# Reshaping a Nanobody Interface, One Variant at a Time

Target: Cation transporter, from Desulfovibrio (the sequence may be one domain of it): MNTLHLLRYVRSFVDGRVRIRHPALRNGSVAALAETRLKAIAGVNAVECNPISGSVLILYDSKAIPKERLFAIGEAWAVYLDKVRGGKPADVPEF

Starting nanobody, numbered sequentially from its first residue: QVQLVESGGGLVQAGDSLTLSCAASGRTFSIKIMGWFRQHPGKEREFVASIIWIFGITYYADSVKGRFTISRDDVKNMVYLQMNSLKPEDTAVYYCAAATLGTSPYAAESYDYWGQGTQVTVSS

Predicted starting complex, target first:
Amino acid sequence: MNTLHLLRYVRSFVDGRVRIRHPALRNGSVAALAETRLKAIAGVNAVECNPISGSVLILYDSKAIPKERLFAIGEAWAVYLDKVRGGKPADVPEF
Amino acid sequence: QVQLVESGGGLVQAGDSLTLSCAASGRTFSIKIMGWFRQHPGKEREFVASIIWIFGITYYADSVKGRFTISRDDVKNMVYLQMNSLKPEDTAVYYCAAATLGTSPYAAESYDYWGQGTQVTVSS
Repeated sequence: MNTLHLLRYVRSFVDGRVRIRHPALRNGSVAALAETRLKAIAGVNAVECNPISGSVLILYDSKAIPKERLFAIGEAWAVYLDKVRGGKPADVPEF
Repeated sequence: QVQLVESGGGLVQAGDSLTLSCAASGRTFSIKIMGWFRQHPGKEREFVASIIWIFGITYYADSVKGRFTISRDDVKNMVYLQMNSLKPEDTAVYYCAAATLGTSPYAAESYDYWGQGTQVTVSS
């Protein structure tokens, strides 16, 4: 049974722009890792983390990243962040 | 609070097409997943199709893949189920459902709001 993680953390979404808030992103090391890895994805134009609030703003080219791929990336990161918050071993998502 | 109202059910012949509509009202900003379920006489509700509201990602039961299409109109807060190549086995009461808290697009237990249902009858 597939349980989706991402939807709990989406704060805003329009084509080309998504904002996520997750408690694990208040850890500066976690935020820096997420920022670095998300910026490396083809079609991602900007990633701005705010470790005070635990938010990340992602600007992306919606023609380069189809909605299915965007959802898959977001779900993998939401799973990772949930494991990190729970103190569990977690593999950093690769895309 | 979310209210859901289905429409578009009816009696059709095998091979026909039919479009079901679901109008959502109330606190619709809280909806994360919309789905269609159906209930055959004497059986439990079964999953048909769902759509992740903000992403438009869709899921389908194997029995309807390629024949049914779920879609949305986020301006009107409408969800549609286009049913093509209907079979007598598709005869059921169809329910629109919304998940505001649940995280499974397939499980009826994840859906906290339900419509009244609309009957679809497919004669051979």

Every structure and every change in binding described here is a computational prediction, and none has been confirmed by measurement.

## 1. Y59R + T103H

What happens when Tyr59 in CDR2 becomes arginine and Thr103 in CDR3 becomes histidine?

Result: The predicted effect is strongly negative, so the starting design remains the incumbent. Before the change, Thr103 packs against target Leu4 and its backbone hydrogen-bonds with the backbone of that same residue, while Tyr59 only grazes target Leu4 and Phe71. In the variant neither new side chain is placed reliably, so its contacts cannot be read. Putting charged arginine near greasy leucine and phenylalanine is a plausible problem, but the two substitutions are not separated.

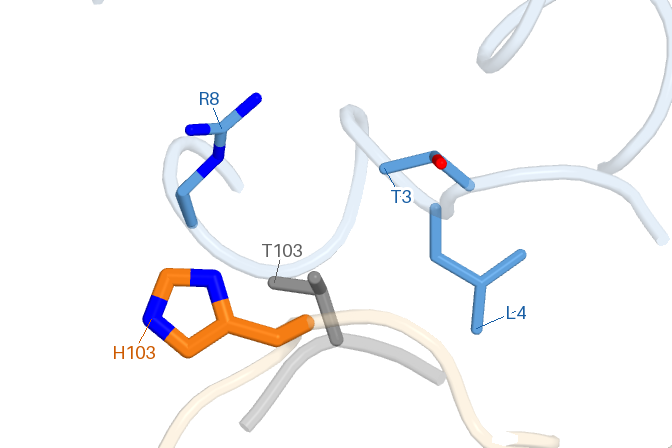
Close-up of T103H, with the old side chain in gray, the new one in orange and target residues Thr3, Leu4 and Arg8 in blue. Each close-up shows one of several predicted models, with close polar atoms joined by dashes; the description keeps to bonds found in a majority of the models.

## 2. I52L

Ile52 sits in CDR2. Does leucine, an equally greasy side chain of the same size but different branching, serve better?

Result: Predicted affinity is higher, and I52L is carried forward in the new incumbent. Ile52 packs on target Leu4 and Leu7, whereas Leu52 packs on target Phe71. Since hydrophobicity and size barely change, the likely benefit is a better fit of leucine's shape to this greasy patch, with Phe71 as the new partner.

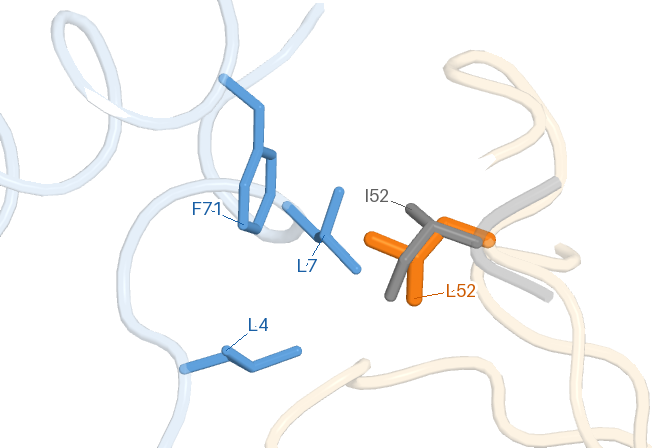
Close-up of I52L, with target residues Leu4, Leu7 and Phe71.

## 3. K32I + T103Q

Can Lys32 in CDR1 give up its charge for isoleucine while Thr103 in CDR3 becomes the longer, polar glutamine?

Result: The modelled interface deteriorates, and the incumbent stands. Ile32 still packs on target Leu7, as Lys32 does. Gln103 keeps the backbone-to-backbone hydrogen bond with target Leu4 and adds packing on target Arg8, while the binder's Leu52 picks up Leu4. Nothing is visibly lost, so the contacts do not explain the result, nor do they show which substitution is responsible.

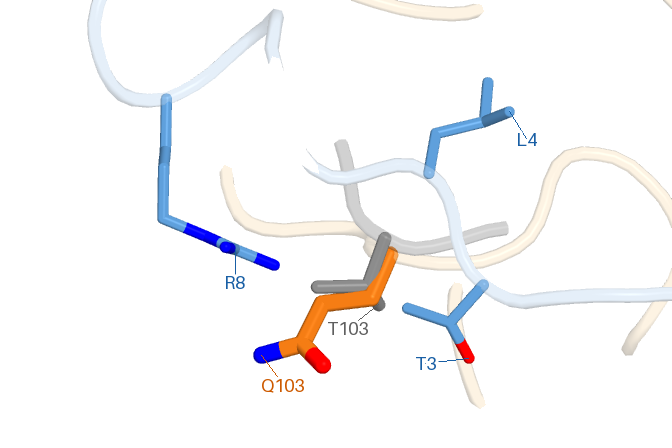
Close-up of T103Q, with target residues Thr3, Leu4 and Arg8.

## 4. L52I + A107L

What if position 52 returns to isoleucine while Ala107 in CDR3 becomes the bulkier leucine?

Result: Predicted affinity is essentially unchanged, and the incumbent is kept. Leu52 packs on target Phe71; Ile52 in this variant holds Phe71 and adds target Leu7. Residue 107 has no steady contact with the target in either form. Keeping Phe71 in reach may be why the reversal costs so little here, although an effect from A107L cannot be ruled out.

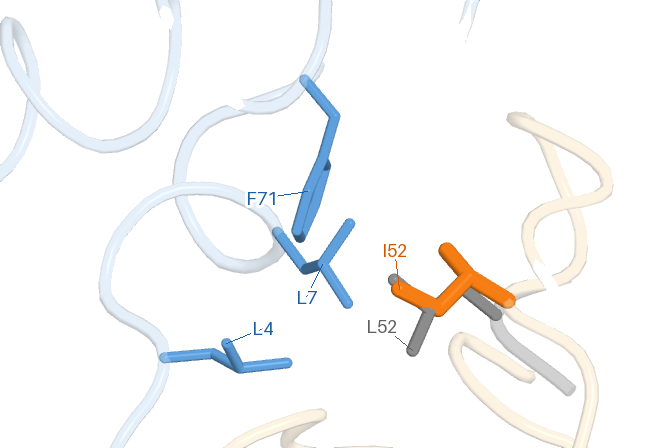
Close-up of L52I, with target residues Leu4, Leu7 and Phe71.

## 5. I57R

Can Ile57, near the end of CDR2, be replaced by a long, positively charged arginine?

Result: A large predicted loss follows, and the incumbent is retained. Ile57 packs on target Lys67 and Phe71, but the model cannot settle on a position for Arg57. The probable reason is charge: arginine is brought toward a lysine that is also positive, in place of a neutral, greasy side chain.

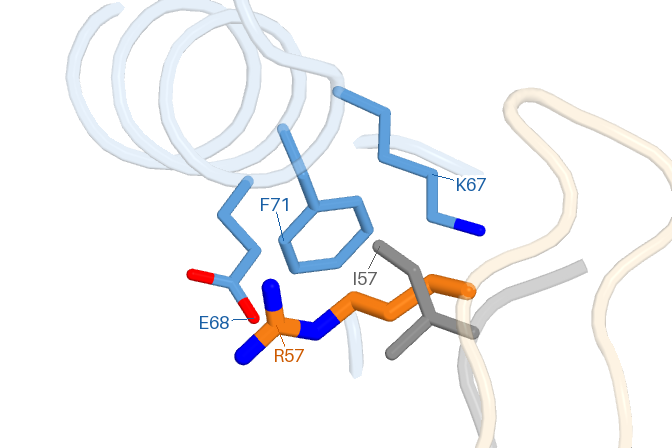
Close-up of I57R, with target residues Lys67, Glu68 and Phe71.

## 6. L52N + G102P

How does the interface respond when Leu52 in CDR2 becomes polar asparagine and Gly102 in CDR3 becomes proline?

Result: This variant is expected to reduce affinity sharply, so neither substitution is adopted. Asn52 gives up target Phe71 and packs on target Leu7 instead. Pro102 packs on target Leu4, where Gly102 merely brushes Leu4 and Leu7. Elsewhere in the binder, Ile54 gains Leu7 and Ile33 loses it. A polar side chain in a greasy patch is the likelier fault, but the pair was tested together.

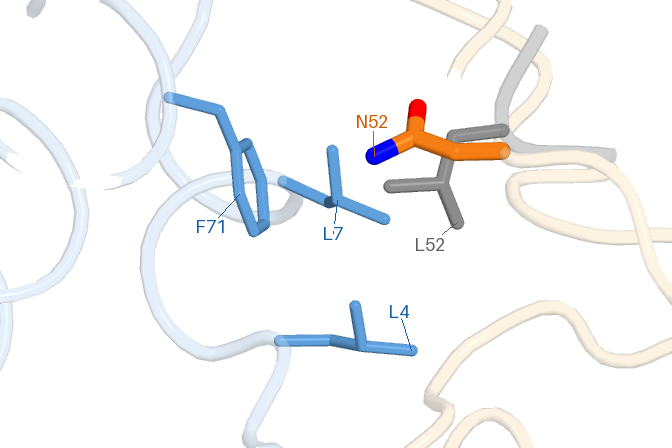
Close-up of L52N, with target residues Leu4, Leu7 and Phe71.

## 7. I33F + G56P

Is there room for phenylalanine in place of Ile33 in CDR1, together with proline in place of Gly56 in CDR2?

Result: The predicted effect is strongly negative, and the incumbent remains. It has Ile33 packed on target Leu7 and the backbone of Gly56 hydrogen-bonded to target Lys67. With both substitutions, neither residue has a trustworthy position in the model. Phenylalanine's extra bulk may crowd the surface around Leu7, though the proline could equally be at fault.

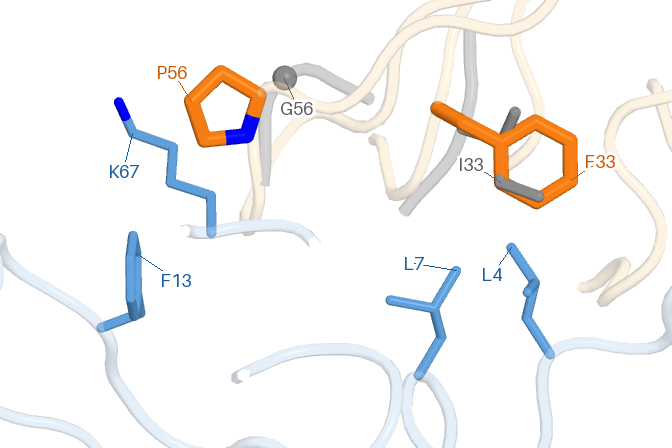
Close-up of I33F and G56P, with target residues Leu4, Leu7, Phe13 and Lys67.

## 8. K32R + I54F

What do arginine for Lys32 in CDR1 and phenylalanine for Ile54 in CDR2 do as a pair?

Result: The modelled interface improves, and both substitutions join I52L in the new incumbent. Arg32 keeps the packing on target Leu7 and its side chain now hydrogen-bonds to the backbone of target Leu7 and Val10. Phe54 packs on target Val10 and Phe13, just as Ile54 does. The new hydrogen bonds probably help, and an aromatic ring suits Phe13, but this variant does not divide the credit.

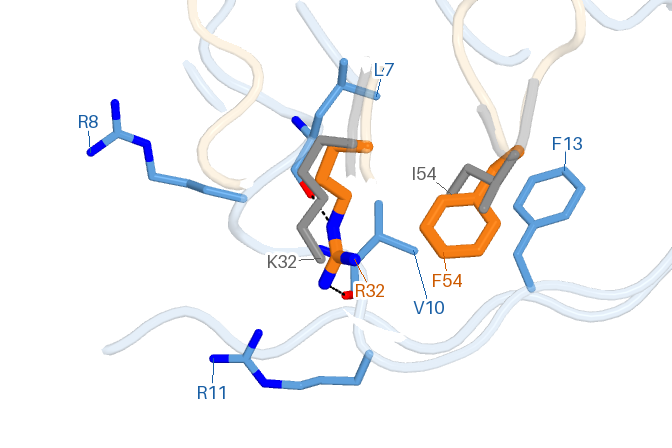
Close-up of K32R and I54F, with target residues Leu7, Arg8, Val10, Arg11 and Phe13.

## 9. G102S

Gly102 lies in CDR3. Is the small, polar side chain of serine tolerated there?

Result: Predicted affinity is much lower, and glycine stays in the incumbent. Gly102 has only glancing contact with target Leu4 and Leu7. Ser102 packs on Leu7, and the binder's Leu52 gains Leu4. More contact thus accompanies a worse prediction, and the contact changes do not say why.

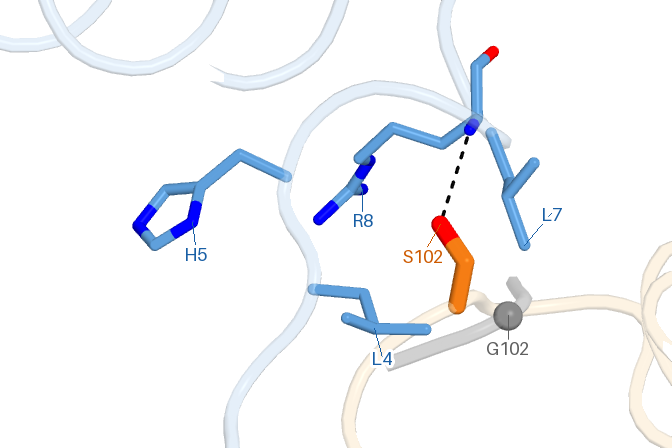
Close-up of G102S, with target residues Leu4, His5, Leu7 and Arg8.

## 10. F55G + L101Y

What if Phe55 in CDR2 loses its side chain altogether, as glycine, while Leu101 in CDR3 becomes tyrosine?

Result: There is a large predicted loss, and the incumbent holds. Phe55 packs on five target residues: Leu6, Leu7, Phe13, Leu70 and Phe71. Leu101 lightly touches target Leu7 and Arg8. Neither replacement is confidently placed. Removing a large aromatic side chain from such a greasy surface is the likelier cause, although L101Y may contribute.

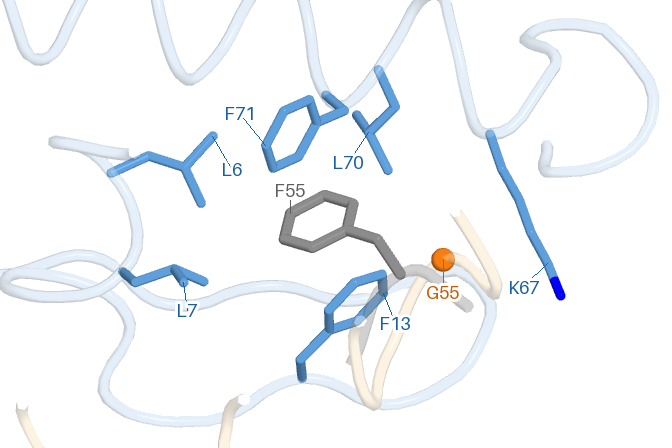
Close-up of F55G, with target residues Leu6, Leu7, Phe13, Lys67, Leu70 and Phe71.

## 11. L52I

Does isoleucine at position 52, with no other change, still work now that Arg32 and Phe54 are in place?

Result: The substitution is expected to reduce affinity greatly, so Leu52 stays. In the incumbent Leu52 packs on target Leu7 and Phe71; Ile52 reaches Leu4 and Leu7 but not Phe71. The binder's Tyr59 gains Leu4, while Arg32 loses its hydrogen bond to the backbone of Leu7, Phe54 loses Val10 and Phe55 loses Leu7. The missing Phe71 contact is a likely part of the cost, since the earlier isoleucine variant that kept it fared about as well as its incumbent.

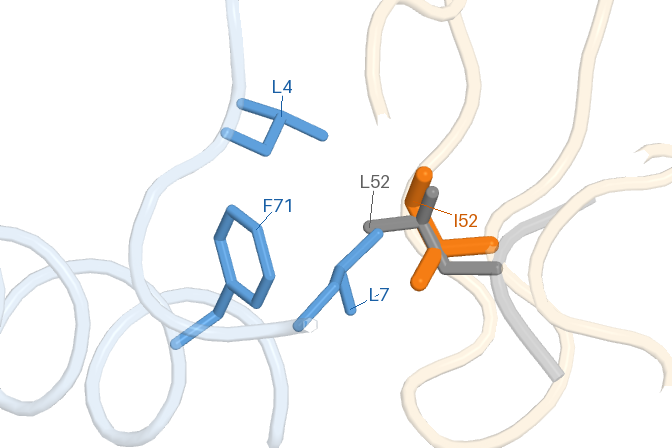
Close-up of L52I, with target residues Leu4, Leu7 and Phe71.

## 12. G56D + G102P

Can two glycines be filled at once, with aspartate at 56 in CDR2 and proline at 102 in CDR3?

Result: Predicted affinity is higher, and both substitutions enter the new incumbent alongside I52L, K32R and I54F. Pro102 packs on target Leu4 and its backbone hydrogen-bonds to target Arg8. Asp56 comes only lightly against target Lys67. The binder's Leu52 gains Leu4, while the backbones of Phe55 and Leu101 gain hydrogen bonds to Lys67 and Arg8 respectively; Ile33 loses Leu7. Greasy proline suits Leu4, and Asp56 has a charge opposite to Lys67, but their shares of the gain are unknown.

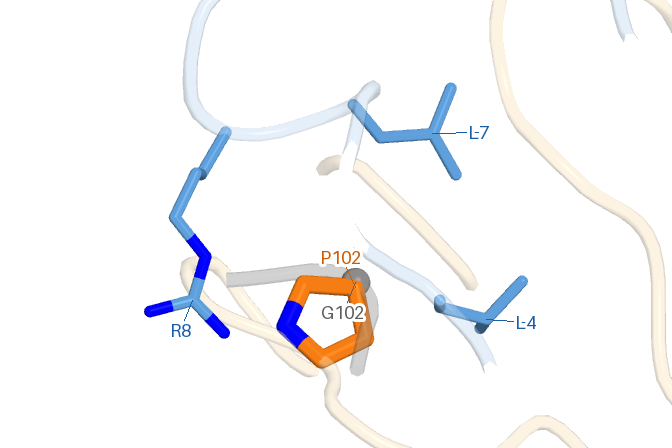
Close-up of G102P, with target residues Leu4, Leu7 and Arg8.

## 13. R32K

Lysine and arginine are both positive. Are they interchangeable at position 32 in CDR1?

Result: The predicted effect is strongly negative, and Arg32 is retained. Lys32 still packs on target Leu7 and its side chain bonds to that residue's backbone, but the bond to the backbone of Val10 is gone. Both forms sit near the like charge of target Arg11. Asp56 gains a salt bridge with target Lys67 and Phe54 a backbone hydrogen bond to it, while Phe55 and Pro102 lose their backbone bonds to Lys67 and Arg8, and Thr103 loses its packing on target Asn2. Arginine's larger polar group probably serves the two backbone contacts better.

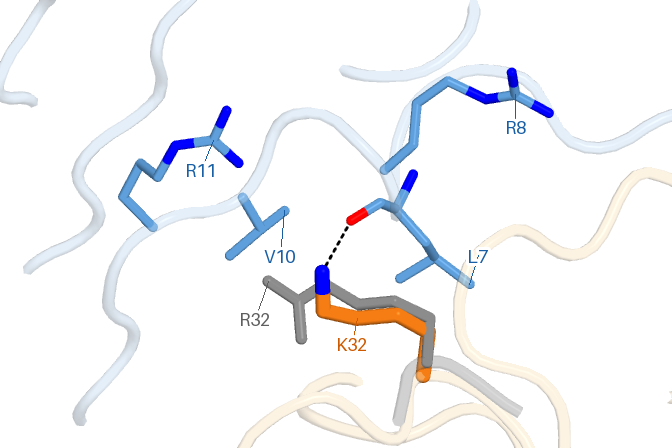
Close-up of R32K, with target residues Leu7, Arg8, Val10 and Arg11.

## 14. L52P

Would proline, still nonpolar but smaller and more rigid, do at position 52 in CDR2?

Result: The modelled interface deteriorates severely, leaving the incumbent in place. Leu52 now packs on target Leu4, Leu7 and Phe71 together, and no reliable position emerges for Pro52. Its smaller side chain probably cannot fill the space that leucine occupies among these three residues.

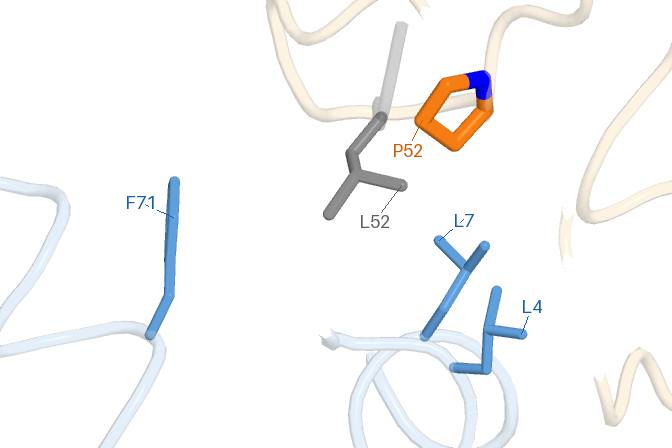
Close-up of L52P, with target residues Leu4, Leu7 and Phe71.

## 15. F54L + P102A

What follows from trimming two side chains, Phe54 in CDR2 to leucine and Pro102 in CDR3 to alanine?

Result: A large predicted loss, and neither substitution is kept. Leu54 still packs on target Val10 and Phe13. Ala102 moves to target Leu7, giving up Leu4 and the backbone hydrogen bond to Arg8. Asp56 gains a salt bridge with target Lys67, yet Phe55 loses its backbone bond to that lysine, and Arg32 loses its bond to Val10's backbone and its proximity to Arg11. Less greasy bulk may weaken both spots, but their effects cannot be separated.

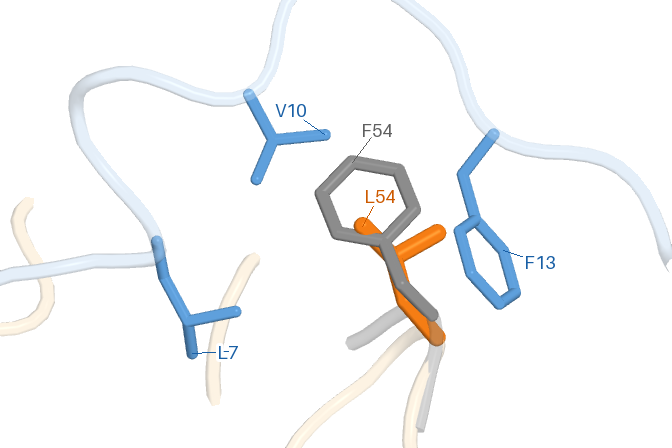
Close-up of F54L, with target residues Leu7, Val10 and Phe13.

## 16. T103L

Would a greasier residue, leucine, improve on Thr103 in CDR3?

Result: Predicted affinity is lower, so the incumbent keeps its threonine. Thr103 packs on target Asn2, and its backbone hydrogen-bonds with the backbones of target Thr3 and Leu4. Leu103 keeps only the bond with Leu4. A likely reason is polarity: leucine is a poorer neighbor than threonine for polar Asn2.

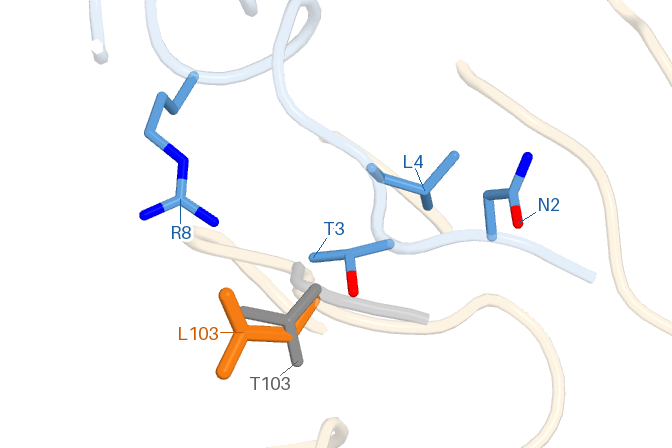
Close-up of T103L, with target residues Asn2, Thr3, Leu4 and Arg8.

## 17. W53L + F54I

Can two neighboring aromatics in CDR2, Trp53 and Phe54, be exchanged for leucine and isoleucine?

Result: This is expected to reduce affinity by a wide margin, and the incumbent stands. Trp53 merely skims target Leu7, and Leu53 has no steady contact. Ile54 keeps target Val10 and Phe13 and gains a backbone hydrogen bond to target Lys67. Asp56 forms a salt bridge with Lys67, but the binder's Arg72 brings a like charge near it. Phe55 loses both Phe13 and its backbone bond to Lys67, and Arg32 is no longer close to Arg11. Lost aromatic surface may matter, but the culprit is not isolated.

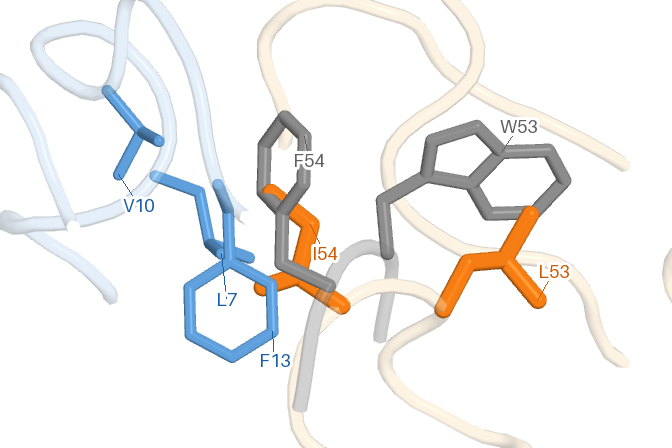
Close-up of F54I and W53L, with target residues Leu7, Val10 and Phe13.

## 18. L101M + S104R

How do methionine for Leu101 and arginine for Ser104, both in CDR3, affect the interface?

Result: The predicted effect is negative, and the incumbent is unchanged. Met101 still packs on target Arg8 but loses the backbone hydrogen bond to it. Ser104 lightly touches target Thr3 and Leu4; Arg104 touches only Thr3. Thr103 loses its packing on Asn2 and its backbone bond with Thr3, and Phe55 its backbone bond to Lys67. In return, Phe54 gains a backbone bond to Lys67, Asp56 a salt bridge with it, and Pro102 packing on Leu7. The weakened hold of CDR3 probably outweighs these gains, whichever substitution causes it.

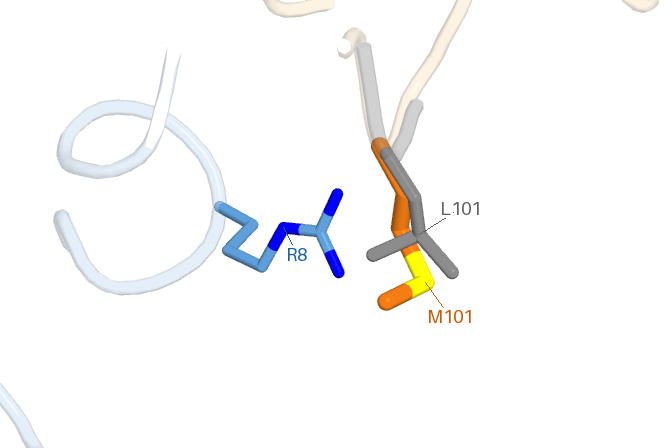
Close-up of L101M, with target residue Arg8.

## The best design

The overall best is the G56D + G102P variant, which also carries I52L, K32R and I54F. Its predicted affinity is far higher than that of the starting design.

Final nanobody: QVQLVESGGGLVQAGDSLTLSCAASGRTFSIRIMGWFRQHPGKEREFVASILWFFDITYYADSVKGRFTISRDDVKNMVYLQMNSLKPEDTAVYYCAAATLPTSPYAAESYDYWGQGTQVTVSS

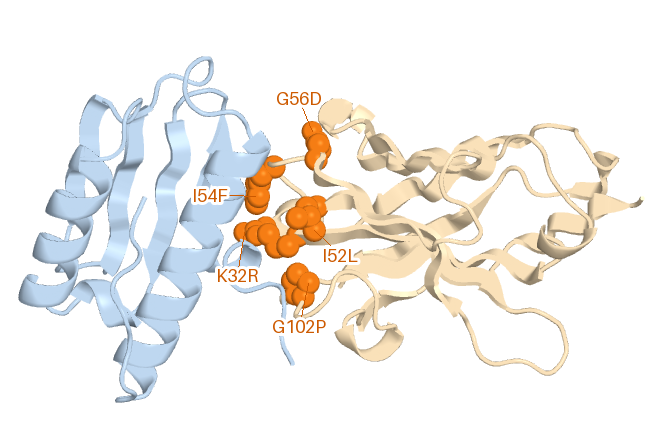
The whole final complex, with the target in pale blue, the binder in pale orange and the side chains that differ from the start as orange spheres.

## What this target wants from a binder

The predictions favor a greasy CDR2 set against the target's Leu4, Leu7, Val10, Phe13, Leu70 and Phe71. Position 52 is the best tested: leucine is favored, isoleucine ranges from neutral to much worse, and asparagine and proline both appear in poor variants. Phe55 has the broadest contact and seems worth keeping large and aromatic. Phenylalanine also looks suitable at 54, though every change there came with another. At 57, keep a greasy residue and avoid positive charge beside target Lys67.

In CDR1, position 32 favors arginine, whose side chain bonds to the backbone of target Leu7 and Val10; lysine alone in its place is predicted to be much worse. In CDR3, threonine is the safest choice at 103, with leucine worse on its own and histidine and glutamine worse in company. Proline at 102 is promising but depends on context: it appears in one poor pair and one good one, while serine alone is poor.

Finally, a new contact is not always progress. Asp56 gains a salt bridge with target Lys67 in four variants, and all four are predicted to be worse; each also loses the backbone hydrogen bond from Phe55 to that lysine. The predictions favor judging the interface as a whole over counting any single attractive interaction.